Client: The target is a plant thioredoxin, and the binder is an antibody Fv.

Target: MQKKKTAEEIQELVRGERTVPLILDFYATWCGPCILMAQELEMLAVEYERNAMIVKVDTDDEYEFARDMQVRGLPTLFFISPDPSKDAIRTEGLIPIEMMRDILNNDM

Starting design: VH: QVQLQESGPGLVAPSQSLSITCTVSGFSLTYYIINWVRQPPGKGLEWLGMILSKGETYYNSALKSRLSISKDNSKSQVFLKMNSLHTDDTARYYCARQDFFRGFYWGQGTTLTVSS VL: DIVLTQSPASLSASVGETVTITCRASGNIYNQLAWYQQKQGKSPQLLVYSASKLADGVPSRFSGSGSGTQYSLKINSLQPEDFGSYYCQHDFGPPFTFGGGTKLEIK

Here is the predicted structure of the unmutated complex.
Amino acid sequence: MQKKKTAEEIQELVRGERTVPLILDFYATWCGPCILMAQELEMLAVEYERNAMIVKVDTDDEYEFARDMQVRGLPTLFFISPDPSKDAIRTEGLIPIEMMRDILNNDM
Amino acid sequence: QVQLQESGPGLVAPSQSLSITCTVSGFSLTYYIINWVRQPPGKGLEWLGMILSKGETYYNSALKSRLSISKDNSKSQVFLKMNSLHTDDTARYYCARQDFFRGFYWGQGTTLTVSS
Amino acid sequence: DIVLTQSPASLSASVGETVTITCRASGNIYNQLAWYQQKQGKSPQLLVYSASKLADGVPSRFSGSGSGTQYSLKINSLQPEDFGSYYCQHDFGPPFTFGGGTKLEIK
């Protein structure tokens, strides 16, 4: 699930063949709301154990990648379909788990 | 049904240590943050600290040197420990489940009196 | 650490009146503010979360508002059961500090 990955590892996941949605959680250790979002993502990860991949991106460690993805507020989530023809879905700030479920079930 | 129940010693002498147990039911500690809050008689609410689902802890900075929060997920218990008690630590102590950004769900609290 | 300054510290009002309690944060908390009611001898009860969202079962005479560093709780047409203490709290990251409280008493 929910291990921190480097930009190169994430780009391999996006380019590679996968059958489930990928969620990127851009965070920083100094970000208070990121603590709450990470807790919600742990609950989501249990629910979607075989049906989604959830990856954390430390924006201080991967600042160039965060810049290239135009991350300006934290937390920022990206929902990336296994279907390369579908656009990624981006959210900023705290979102409820119900919205995350809706995205995963209906837009991926 | 979600419940949180605090239990503690009731009365403790100054300079000794406090241990309060929060026993939860209706939900799993592996998925929820638990906060500790106290309220001296006739006074306001003071946040003491929290323990995340994976065990990371955060504390009120003024009290950090005297506080420890831990848990046992298999027993559905969270523990608050406080050392070097003063009479100013006399308060009602609450544990509360954090419901994301939707506030706290509170236990009933337990009273601690610190007196010689 | 975010400090919440609540005012007034105490307030006397009559049944049927409208009152407003304010909560000022020492820094931007991005609407991550809750309001609790506490009756004497009881645990706090959530009234409002995310600055303006009413908790389930809370009467519509309660409303929260504000943004940035300035937040308010308004109680329209006070009822006898509304007397007690009120606290604001932020959840913009630990520590999750409380305001000093407002004691609302019957006049």

How does the antibody sit?

Consultant: The structures and binding effects are all computed and would need experiments to confirm them. Numbering runs sequentially along each chain.

The antibody covers a largely helical patch. In CDR-H3, heavy Phe100 lies against target Leu36, Met37, Glu40, Leu94 and Ile95, heavy Phe101 meets target Leu94 and Pro96, and heavy Arg102 forms a salt bridge with target Glu98. Target Gln39 hydrogen-bonds with heavy Tyr31 and Ser53 and rests against heavy Ile33. Heavy Lys54 pairs with target Glu42. Heavy Leu52, heavy Tyr58 and light Pro94 surround target Ile35, while light Phe92 covers target Pro33.

Client: What happens with heavy Tyr31Leu and heavy Phe100Trp together?

Consultant: That mutant is predicted to bind much more weakly than the template, our best design so far. Heavy Tyr31 contacts target Met43 and Val46, and heavy Phe100 fits among several mostly hydrophobic residues. No reliable pose emerges, so the new contacts are unknown, and either substitution could be responsible.

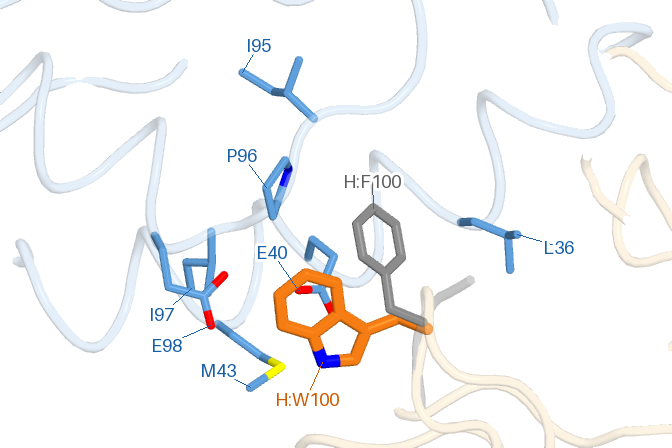
Heavy Phe100Trp overlaid on the template pose near target Leu36, Glu40 and Ile95, with the old side chain gray, the new one orange and target residues blue. The close-ups each come from a single predicted structure, whose polar contacts are dashed; the text follows the consensus of the predictions, so the two can differ.

Client: What about heavy Ile33Leu?

Consultant: It is predicted to bind more weakly. The isoleucine in CDR-H1 rests against target Gln39, and the leucine mutant cannot be placed with confidence. The two side chains are the same size, so the position of the branch probably matters.

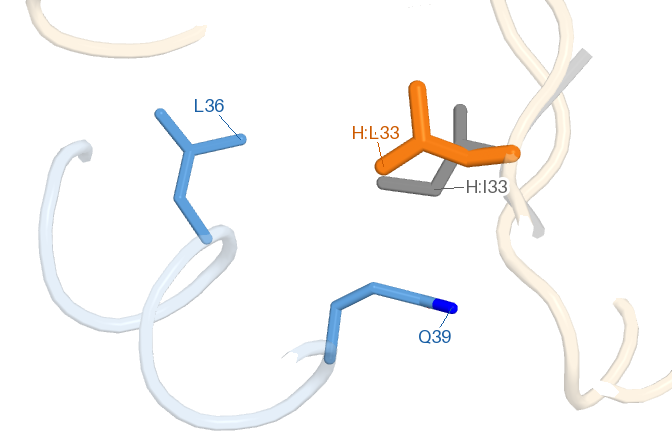
Heavy Ile33Leu beside target Leu36 and Gln39.

Client: And heavy Tyr32Trp with light Gly93Phe?

Consultant: Much weaker binding is predicted. Heavy Tyr32 only grazes target Gln39 and Met43, and light Gly93, in CDR-L3, just reaches target Gly32. Both substitutions add bulk that may not fit, though the mutant's placement is too uncertain to show a clash.

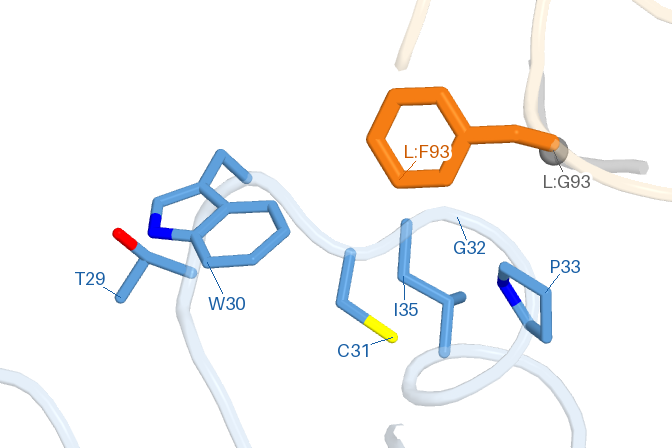
Light Gly93Phe overlaid on the template pose near target Trp30, Gly32 and Pro33.

Client: How does heavy Leu52Phe fare?

Consultant: The prediction is that it binds far more weakly, with no dependable pose. This CDR-H2 leucine sits against target Ile35. Phenylalanine is also hydrophobic, but a rigid, flat ring may suit that aliphatic neighbor less well.

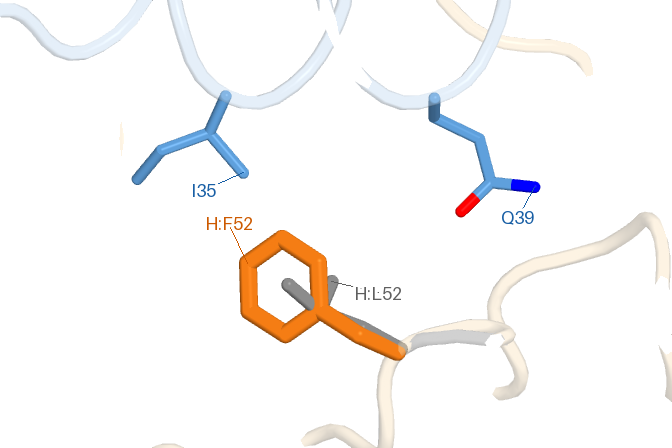
Heavy Leu52Phe overlaid on the template pose by target Ile35 and Gln39.

Client: What does light Gly93Tyr do?

Consultant: It is predicted to bind much more weakly, and its contacts are unresolved. Glycine's faint contact with target Gly32 need not mean there is spare room. The loop may depend on having no side chain there, or on backbone angles that glycine adopts easily.

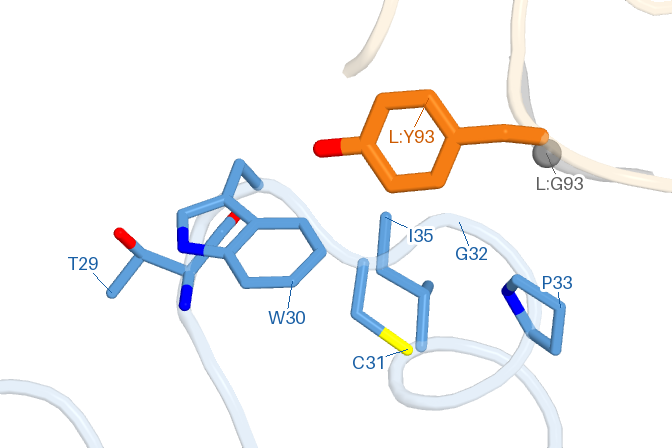
Light Gly93Tyr overlaid on the template pose near target Trp30, Gly32 and Pro33.

Client: Suppose we combine heavy Phe101Leu and heavy Arg102Thr.

Consultant: The pair is predicted to bind more weakly. Leucine replaces the ring lying on target Leu94 and Pro96, and neutral threonine cannot keep the salt bridge to target Glu98. Losing that charge is a plausible cause, but the pose is uncertain and the two effects cannot be separated.

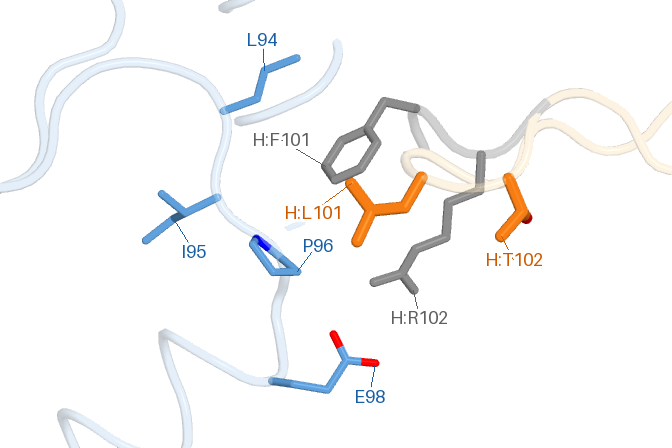
Heavy Phe101Leu and Arg102Thr overlaid on the template pose near target Leu94, Pro96 and Glu98.

Client: What about light Phe92Leu?

Consultant: Predicted binding is far weaker. The phenylalanine covers target Pro33, and aromatic faces often pair well with proline rings. Leucine may lose that fit, although there is no trustworthy pose to check.

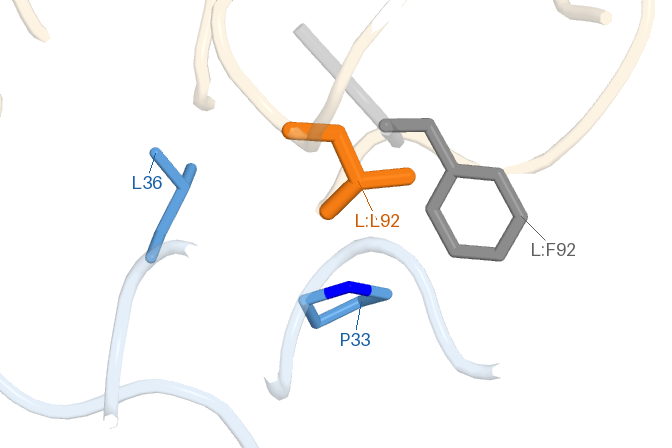
Light Phe92Leu beside target Pro33 and Leu36.

Client: And heavy Phe100Trp by itself?

Consultant: It is predicted to bind much more weakly, so this substitution is damaging even with heavy Tyr31 intact. The phenylalanine contacts both the helix around target Leu36 and the loop at target Leu94 and Ile95. The mutant has no reliable placement, but the larger indole plausibly overfills that space.

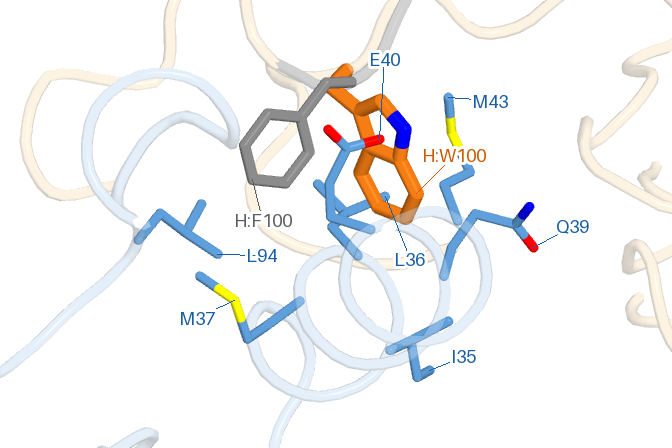
Heavy Phe100Trp overlaid on the template pose among target Leu36, Met37, Glu40 and Leu94.

Client: How about heavy Leu52Ile?

Consultant: This mutant is predicted to bind more weakly, though the drop is smaller than with phenylalanine. Its own contacts are uncertain. Since size and hydrophobicity are preserved, the contact with target Ile35 seems to depend on leucine's shape.

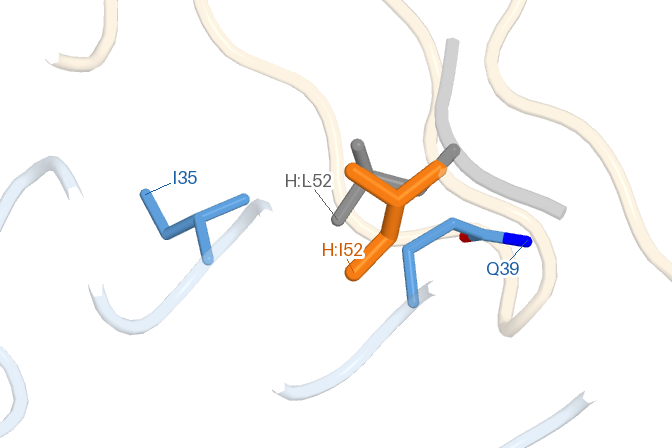
Heavy Leu52Ile beside target Ile35 and Gln39.

Client: What comes of heavy Leu52Ser with light Phe92Tyr?

Consultant: Together they are predicted to bind far more weakly. Serine removes most of the hydrophobic surface offered to target Ile35, while tyrosine adds a hydroxyl to the ring over target Pro33. Either could be costly, and no convincing pose distinguishes them.

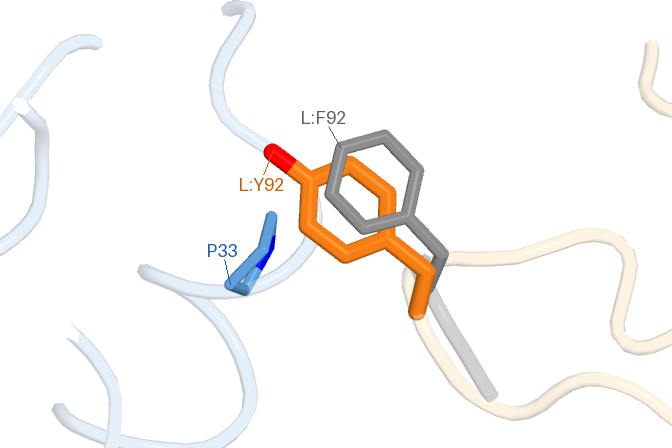
Light Phe92Tyr overlaid on the template pose next to target Pro33.

Client: And heavy Ile33Val with light Gly93Ala?

Consultant: The model predicts much weaker binding and leaves the pose unsettled. Valine trims a carbon from the side chain against target Gln39, and alanine adds one near target Gly32. At least one of these positions appears sensitive to a very small change.

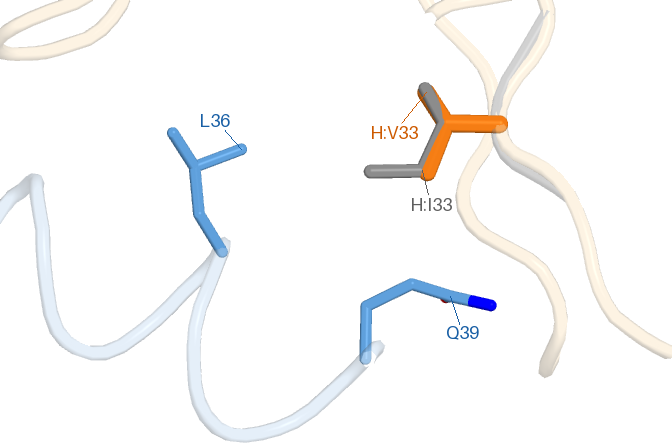
Heavy Ile33Val overlaid on the template pose by target Leu36 and Gln39.

Client: What if heavy Ile33Gln accompanies heavy Arg102Asn?

Consultant: That mutant is predicted to bind far more weakly. Glutamine puts a polar group where isoleucine supports target Gln39, and asparagine gives up the charge pairing with target Glu98. Both amides could form hydrogen bonds in principle, but there is no dependable pose to show any.

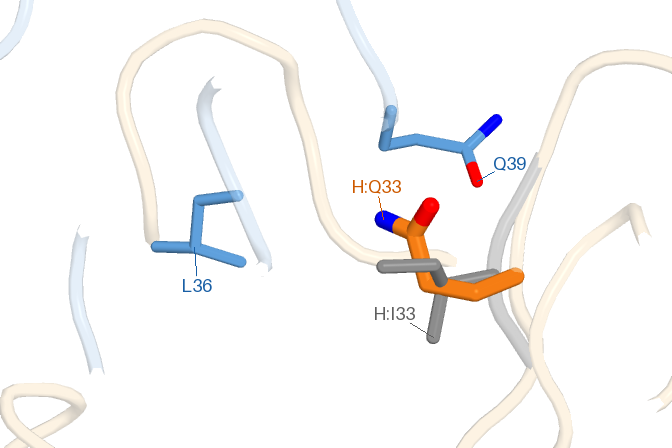
Heavy Ile33Gln overlaid on the template pose by target Leu36 and Gln39.

Client: How do light Gln32Asn and light Phe92Tyr fare?

Consultant: They are predicted to bind much more weakly, with the new contacts unknown. Light Gln32, in CDR-L1, skims target Pro33, Leu36 and Leu94, and asparagine shortens its reach. Both mutants carrying light Phe92Tyr lose ground, which casts suspicion on the hydroxyl without isolating it.

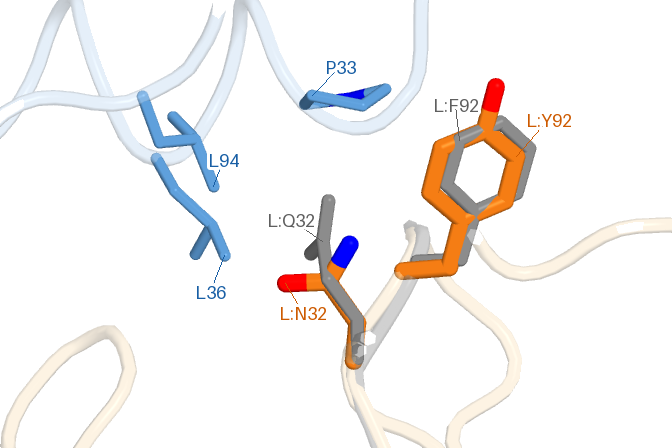
Light Phe92Tyr and Gln32Asn overlaid on the template pose near target Pro33, Leu36 and Leu94.

Client: What about heavy Tyr31Asn with light Phe92Leu?

Consultant: Again, binding is predicted to be far weaker, and the pose is unreliable. The mutant loses one ring against target Met43 and Val46 and another over target Pro33. Light Phe92Leu causes a large predicted loss alone, so this says little about the asparagine.

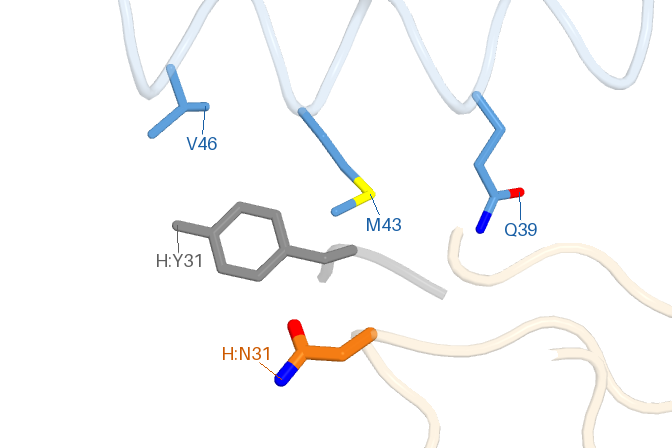
Heavy Tyr31Asn beside target Gln39, Met43 and Val46.

Client: What does heavy Phe101Val do?

Consultant: It is predicted to bind much more tightly and becomes the template. The phenylalanine lies against target Leu94 and Pro96, whereas valine only brushes target Leu36 and Leu94. Heavy Asp99 also comes close to target Glu40, a like-charge pairing that is normally unfavorable, so these contacts do not explain the gain.

Perhaps the smaller residue lets CDR-H3 settle better, since heavy Phe100 now reaches target Pro96. The result also suggests that the earlier heavy Phe101Leu mutant suffers from its partner substitution, Arg102Thr, although leucine need not behave like valine.

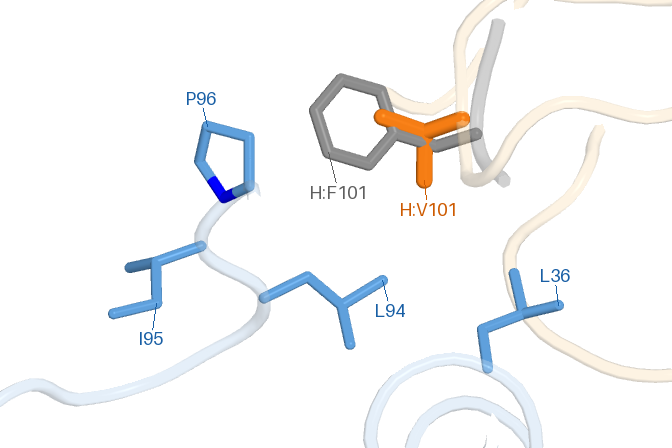
Heavy Phe101Val near target Leu36, Leu94 and Pro96.

Client: With heavy Val101 in place, what about light Gln32Trp?

Consultant: This is predicted to bind far more weakly than the new template. The glutamine makes only glancing contact with target Leu36 and Leu94. Those hydrophobic neighbors may leave too little room for an indole, though the mutant cannot be positioned reliably.

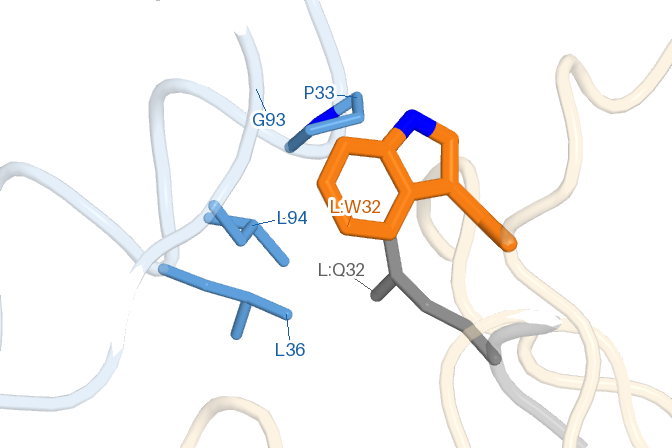
Light Gln32Trp near target Pro33, Leu36 and Leu94.

Client: And heavy Leu52Tyr with heavy Phe100Tyr?

Consultant: Much weaker binding is predicted, without a credible pose. One substitution puts a ring against target Ile35, where phenylalanine is already disfavored. The other brings a hydroxyl into the mostly hydrophobic site around target Leu36, Ile95 and Pro96. Their separate costs are unknown.

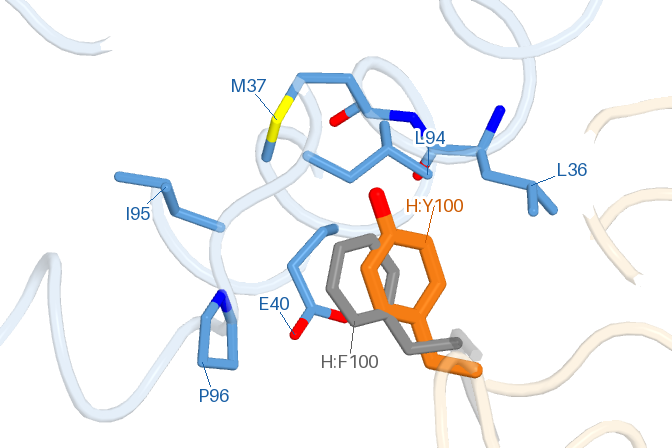
Heavy Phe100Tyr overlaid on the template pose among target Leu36, Glu40, Ile95 and Pro96.

Client: What happens with heavy Tyr31His and heavy Lys54Phe?

Consultant: The mutant is predicted to bind much more tightly, and both substitutions join the template. Histidine keeps tyrosine's contact with target Met43, though the backbone hydrogen bond to target Gln39 disappears. Phenylalanine gives up lysine's salt bridge with target Glu42 but still lies against that residue.

An exposed salt bridge often contributes little, and a ring may cover glutamate's nonpolar carbons well. That is only an inference, and neither substitution can be credited alone.

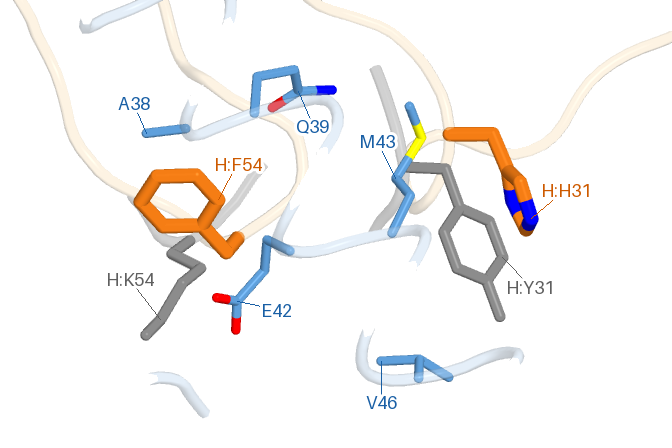
Heavy Lys54Phe and Tyr31His near target Gln39, Glu42 and Met43.

Client: Which design comes out best overall?

Consultant: The one carrying heavy Tyr31His, Lys54Phe and Phe101Val. It is predicted to bind much more tightly than the starting design, and its interface is modelled with confidence.

Final design: VH: QVQLQESGPGLVAPSQSLSITCTVSGFSLTHYIINWVRQPPGKGLEWLGMILSFGETYYNSALKSRLSISKDNSKSQVFLKMNSLHTDDTARYYCARQDFVRGFYWGQGTTLTVSS VL: DIVLTQSPASLSASVGETVTITCRASGNIYNQLAWYQQKQGKSPQLLVYSASKLADGVPSRFSGSGSGTQYSLKINSLQPEDFGSYYCQHDFGPPFTFGGGTKLEIK

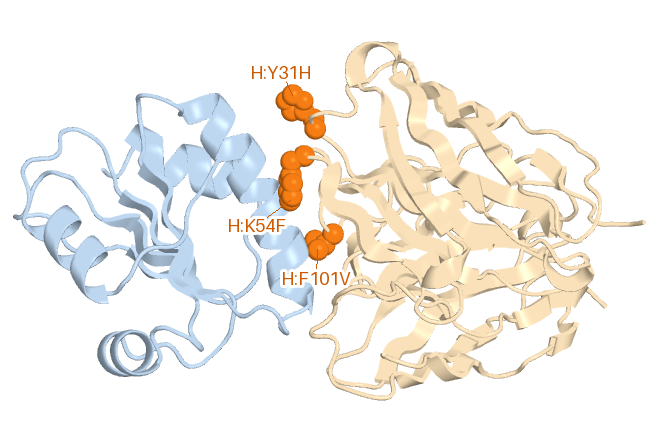
The whole final complex, with the target pale blue, the binder pale orange and the side chains that differ from the start shown as orange spheres.

Client: So what does this target want from a binder?

Consultant: The predictions favor closely fitted hydrophobic side chains. Keep phenylalanine at heavy 100, between target Leu36 and the loop from Leu94 to Pro96, and at light 92, over target Pro33. Keep leucine at heavy 52, joining heavy Tyr58 and light Pro94 around target Ile35. Target Gln39 is best served by isoleucine at heavy 33 and the hydrogen bonds of heavy Ser53. Arginine at heavy 102 seems worth retaining for target Glu98, though it is only ever replaced alongside another substitution.

The predicted gains come from a small valine at heavy 101 and from the combination of histidine at heavy 31, against target Met43, with phenylalanine at heavy 54, against target Glu42.

The predictions disfavor tryptophan at heavy 100, leucine at light 92, and even same-size swaps at heavy 33 and 52. They also argue against large rings at light Gly93 and Gln32, where slight contact with the target does not appear to leave room for more.